The target was the UPF0307 protein PSJM300_03775 from Desulfovibrionaceae, or possibly one domain of it: MGQRKKDEEFDEFDGEDIRKSKTQRKREMIELQALGEKLCAMPNEKIKAMDIPEAIREAALFDKTVKKHEAKRRHRQHLGKLMRAEADNIDALREAMEYVDQKKHQNDDRFHQLEEWRERLMDGDDELIEEIVAANPEADRQRLRTLARNAAGERKANKPPKAFRILFKYLREVSGQ

The starting design was a 75-residue helical minibinder: MLTKDEKLDRVYDVMDFILEIAERRGDLEYYREVSRFFWFVAERIERGESEEIIEEYMREMDRYREELKRRAEAA

The site was a largely helical stretch of the target from Glu54 to Glu86, with a loop at Val66 to Lys68. It combined the rings of Phe62, His75 and His78 and the aliphatic Leu82 with charged residues such as Glu58, Arg74 and Lys81. The binder faced it with its first two helices. All structures and binding changes described here were computed by a model, not measured.

The first mutant was Y12Q. In the binder's first helix, Tyr12 lay against the target's Arg74, His75 and His78 and formed a hydrogen bond with His75. The mutant was a much poorer predicted binder, and the starting design was kept. The model could not place it reliably on the target. Glutamine can form hydrogen bonds, but it probably could not replace the broad, flat surface that tyrosine offered these residues.

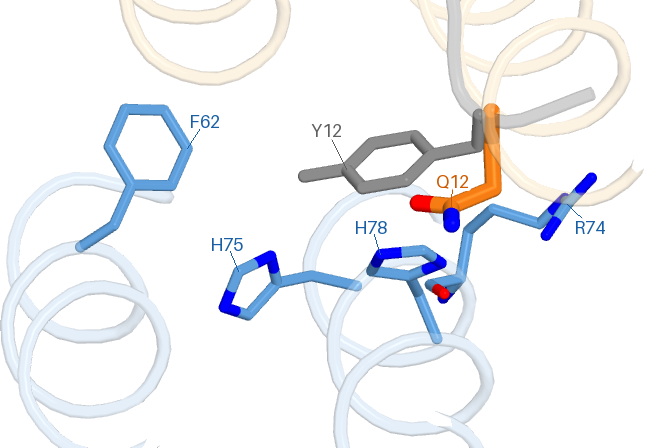
Y12Q overlaid on the earlier pose near Phe62, Arg74, His75 and His78, with the old side chain in gray, the new one in orange and target residues in blue. Each close-up shows one of several predicted models, with close polar atoms joined by dashes; the text goes by what most predictions agree on, which may be fewer bonds.

K4R changed a lysine near the start of the first helix that had no consistent contact with the target. Predicted binding was essentially unchanged, and the substitution was not kept. Arg4 sat near the target's Lys68, a pairing of like charges, while the binder's Glu46 picked up a contact with Val66. Exchanging one positive side chain for another at the periphery seemed to matter little.

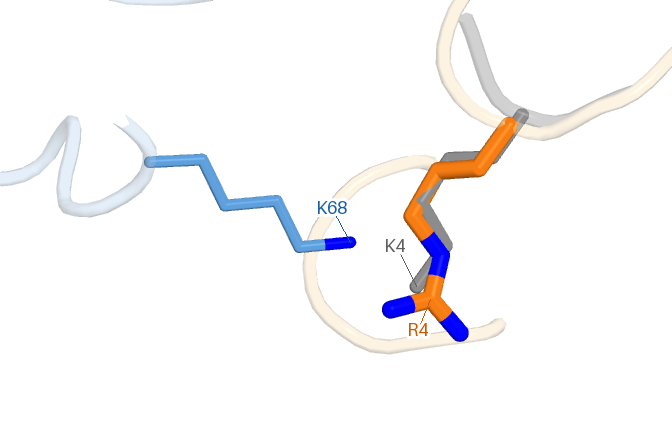
K4R beside the target's Lys68, with the old binder overlaid on the new pose.

Y12F/Y31L/R36N combined changes in both interface helices. Besides Tyr12, it replaced Tyr31, which touched the target's His78 and Leu82 and hydrogen-bonded to His78, and Arg36, which formed a salt bridge with Glu58. The predicted effect was strongly negative, with no dependable binding arrangement. The loss of the tyrosine hydroxyls and of the positive charge may have removed polar anchors, but their separate costs could not be told apart.

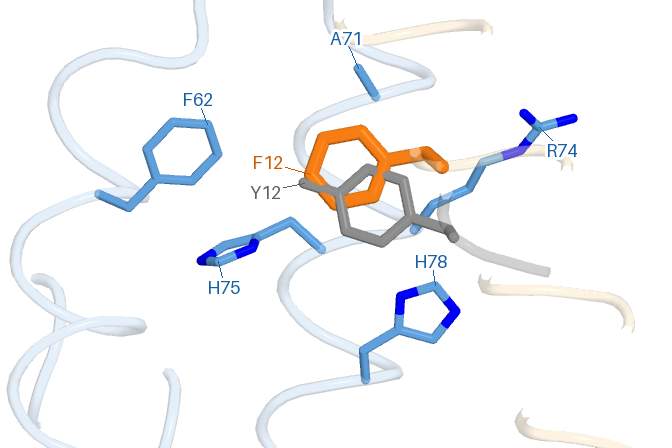
Y12F with the target's Phe62, Ala71, Arg74, His75 and His78.

In L19W/S35T/A42V, each side chain grew. Leu19 of the first helix had rested against the target's His78, Lys81 and Leu82. In the second helix, Ala42 had touched Phe62, and Ser35 had no regular partner. The combination was predicted to weaken binding severely, and its position on the target was uncertain. Crowding by tryptophan was one possible cause. Another was that threonine and valine, which branch close to the backbone, sat poorly in a helix.

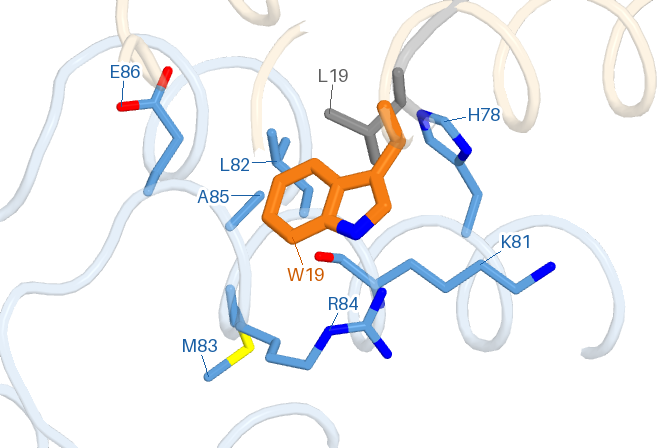
L19W overlaid on the earlier pose, with target residues including His78, Lys81, Leu82 and Ala85.

W39F altered a second-helix tryptophan that contacted the target's Ala59, Phe62, His75 and His78. This mutant was a better predicted binder and became the best design so far. Phe39 still met Ala59, Phe62 and His75 but no longer reached His78, and the binder's Ala42 lost touch with Phe62. Since the gain came with a reduction in contact, the smaller ring may simply have fitted more comfortably while keeping the aromatic interactions. Subsequent mutants were built on this design.

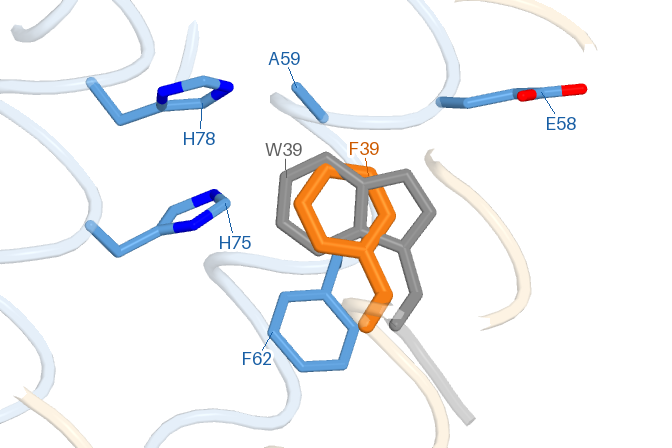
W39F among the target's Glu58, Ala59, Phe62, His75 and His78.

E23Q/L28A/R32H changed the region where the binder's first helix turned into its second. Glu23 had formed a salt bridge with the target's Arg84 and touched Ala85, Leu28 had lain against Ala85 and Glu86, and Arg32 had paired with Glu86. These substitutions were predicted to impair binding greatly. The binder shifted, leaving Gln23 on Ala85 without the salt bridge and Ala28 only grazing Glu86. His32 instead contacted Glu54 and Glu58, with a hydrogen bond to the latter. Losing the leucine's bulk along with the charge pairs may have loosened this end of the interface.

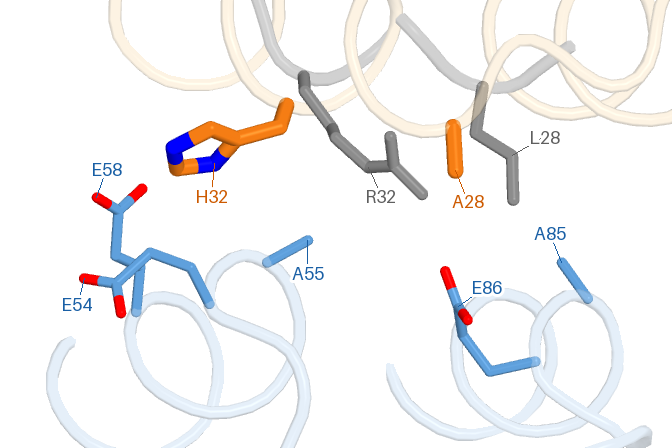
R32H and L28A with the target's Glu54, Ala55, Glu58, Ala85 and Glu86.

M15L/I21D/A22Y lay entirely in the first helix, where Met15 touched the target's His78 and neither Ile21 nor Ala22 had a lasting target contact. The result was a far poorer predicted binder. Leu15 stayed against His78, Tyr22 reached Ala85, and Asp21 found no partner. New contacts appeared elsewhere too, but the binder's Tyr12 lost His78 and its Asp16 lost the salt bridge to Lys81. A new charge at position 21 or a large ring at 22 might have disturbed the way the helix sat.

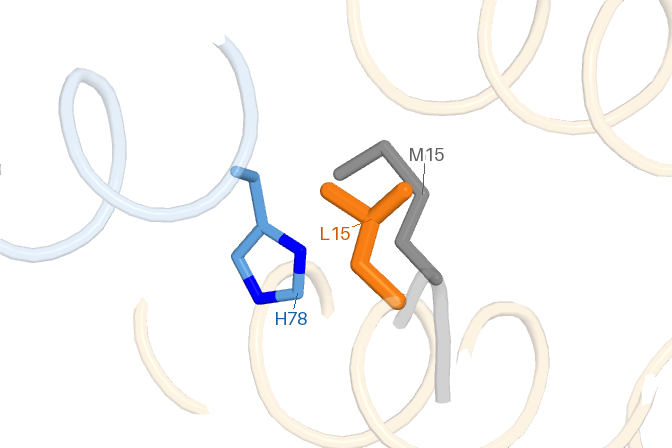
M15L next to the target's His78.

Next came D9N/F39V/E43R. In the best design so far, Asp9 only brushed the target's Arg74, Phe39 met Ala59, Phe62 and His75, and Glu43 lay against Phe62. The predicted effect was negative and large. Asn9 made faint contacts with Glu70, Ala71 and Arg74, and Arg43 stayed on Phe62, but Val39 retained only Phe62. Despite some gains elsewhere, the binder's Tyr12 lost contact with His78, and Asp16 lost its hydrogen bond to that residue. Valine was plausibly too small for the space a ring had filled, although the other substitutions could have contributed.

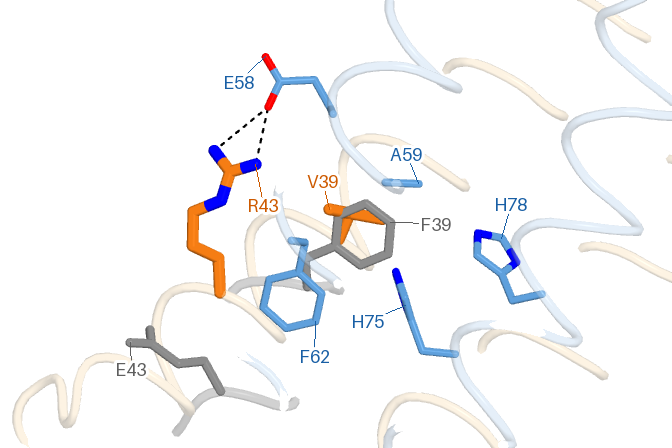
F39V and E43R with the target's Glu58, Ala59, Phe62, His75 and His78.

K69E reversed a charge in the binder's third helix, where Lys69 did not engage the target. The predicted effect was neutral, and lysine was retained. Glu69 also made no contact, so the charge was probably too remote to matter.

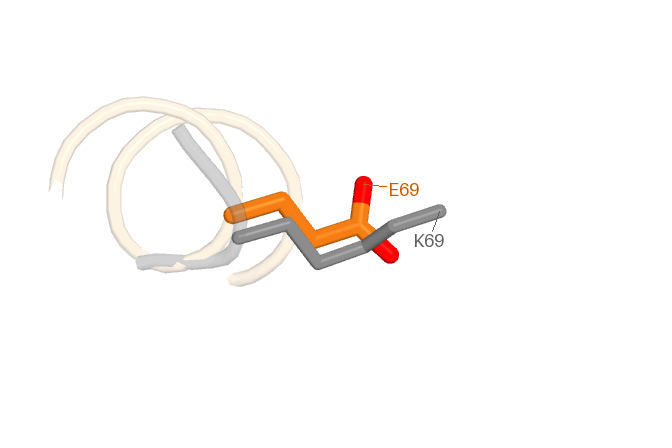
K69E, with no target residue close enough to show.

D5Y/Y12F/E46M replaced the binder's Asp5, which had no stable partner, and Glu46, which skimmed the target's Val66, Lys67, Lys68 and Ala71. It also removed the hydroxyl of Tyr12, the residue nestled against Arg74, His75 and His78. The mutant was predicted to bind much more weakly and could not be positioned with confidence. Every replacement of Tyr12 had now given this result, suggesting that its ring and its hydrogen bond to His75 both mattered. Phenylalanine was never tried there alone, however, and removing acidic residues near a lysine-rich target loop might also have hurt.

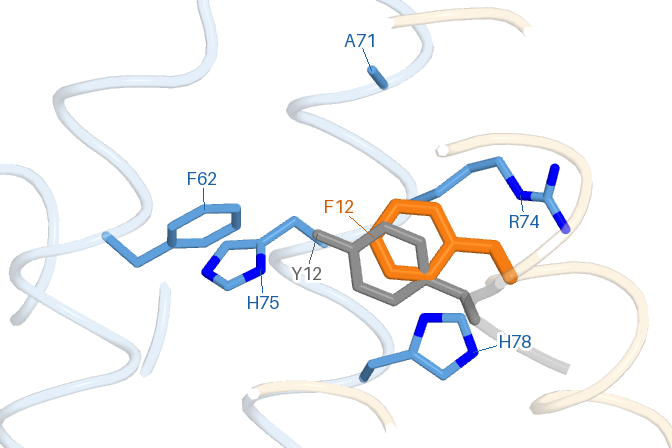
Y12F in this mutant, with the target's Phe62, Ala71, Arg74, His75 and His78.

S50P changed a serine in a binder loop away from the interface. It made no appreciable difference to predicted binding and was not carried forward. Pro50 likewise stayed clear of the target, and the loop apparently accommodated its more rigid backbone.

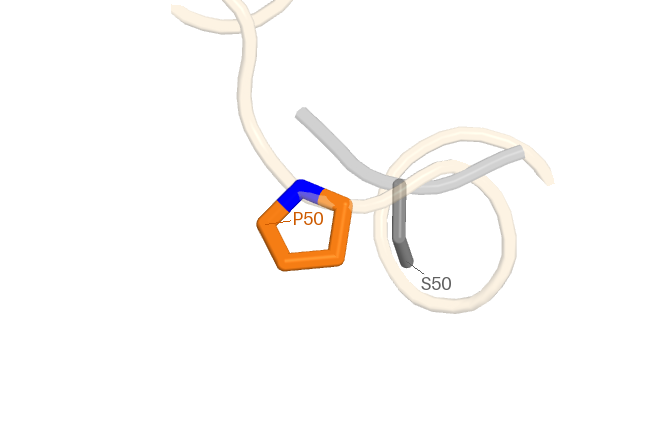
S50P, with no target residue within drawing range.

F17L replaced a first-helix phenylalanine that had no persistent target contact. Predicted binding stayed about level, so Phe17 remained. Leu17 did not engage the target either. Even in an interface helix, a conservative hydrophobic exchange seemed to count for little at a position that did not touch the partner.

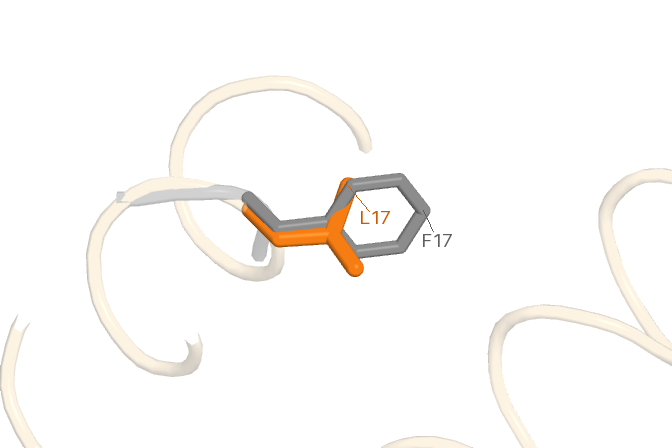
F17L, with no target residue near enough to appear.

D13Q/D16S/F39R involved both helices. The binder's Asp13 and Asp16 each formed a salt bridge with the target's Arg74, and Asp16 also paired with Lys81 and hydrogen-bonded to His78. Phe39 sat among Ala59, Phe62 and His75. The substitutions were predicted to weaken binding sharply, and no trustworthy pose emerged. Removing acids opposite a basic patch and putting a charge into a largely nonpolar contact were both plausible causes.

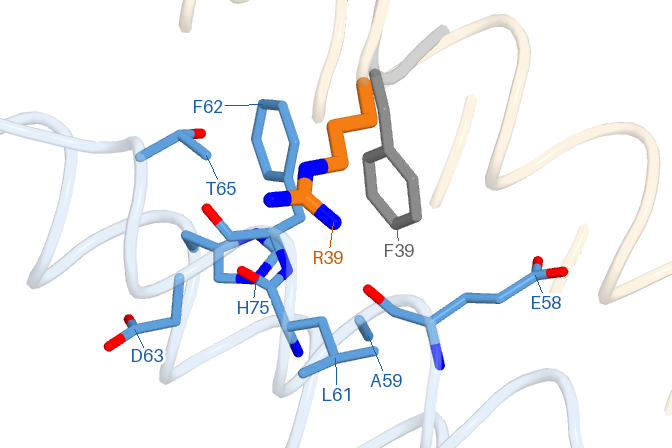
F39R overlaid on the earlier pose, with target residues including Glu58, Ala59, Phe62 and His75.

D13E/E23D/E46N changed the lengths of the binder's Asp13 and Glu23, which paired with the target's Arg74 and Arg84 respectively. It also neutralized Glu46, at the fringe of the target's loop. This was a much poorer predicted binder. Glu13 had no regular contact, Asp23 touched only Ala85, and Asn46 remained lightly against the loop. The binder's Asp16 also lost its salt bridge to Arg74, and Arg32 lost its bridge to Glu86. Keeping a charge was apparently no guarantee of keeping a salt bridge, which also depends on reach and geometry.

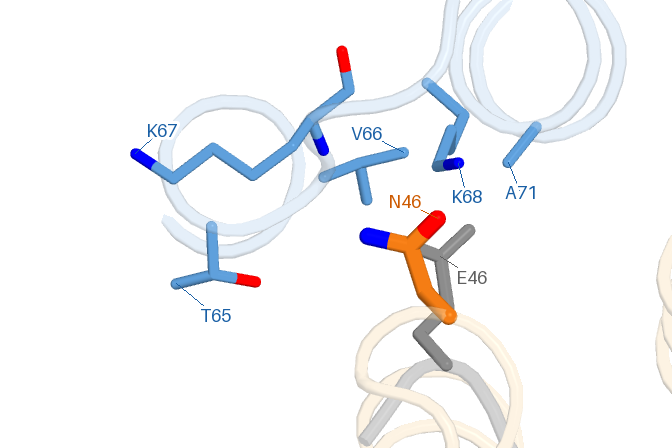
E46N with the target's Thr65, Val66, Lys67, Lys68 and Ala71.

M15L/R32L/L68V made a substitution in each binder helix. Met15 had touched the target's His78, Arg32 had paired with Glu86, and Leu68 lay outside the interface. The combination was predicted to improve binding and became the best design so far. Leu15 kept the His78 contact, and Val68 stayed away from the target. Leu32 settled against Glu54 and Ala55, and the binder's Tyr31 also reached Ala55. This nonpolar contact may have outweighed the loss of the Glu86 salt bridge and of the one between Glu23 and Arg84, though no substitution was isolated. M15L had also appeared in a much poorer predicted binder, so it did not decide the outcome by itself.

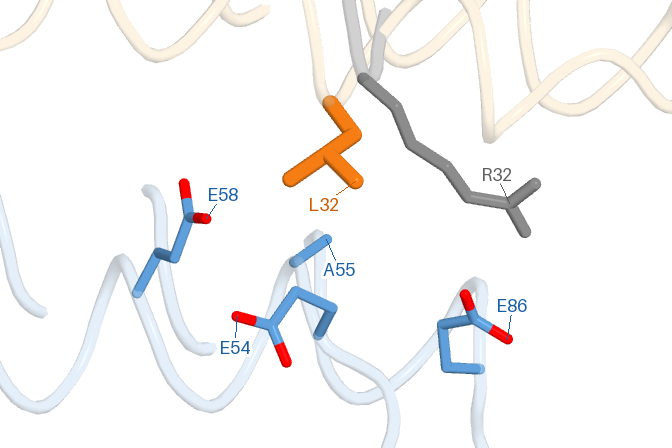
R32L with the target's Glu54, Ala55, Glu58 and Glu86.

The best design overall carried M15L/R32L/W39F/L68V and was a far better predicted binder than the start, with a confidently modelled interface: MLTKDEKLDRVYDVLDFILEIAERRGDLEYYLEVSRFFFFVAERIERGESEEIIEEYMREMDRYREEVKRRAEAA

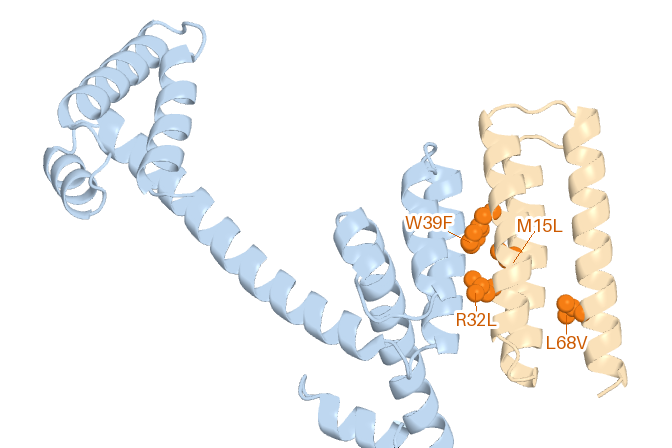
The final complex, with the target in pale blue, the binder in pale orange and the side chains that differ from the start as orange spheres.

Against this target, the predictions favored an aromatic center bordered by well-placed charges. The clearest single-substitution evidence supported binder Tyr12 against Arg74, His75 and His78, and phenylalanine over tryptophan at position 39, against Ala59, Phe62 and His75. Evidence from combined substitutions supported keeping Asp13 and Asp16 opposite Arg74 and Lys81, Tyr31 on His78 and Leu82, and Arg36 opposite Glu58. Leucines suited binder positions 15, 19, 28 and 32, while the salt bridges to Arg84 and Glu86 appeared dispensable. The predictions argued against replacing Tyr12 and, less directly, against a small or charged residue at position 39, a bulky one at 19, or any change that pulled the aspartates from their basic partners.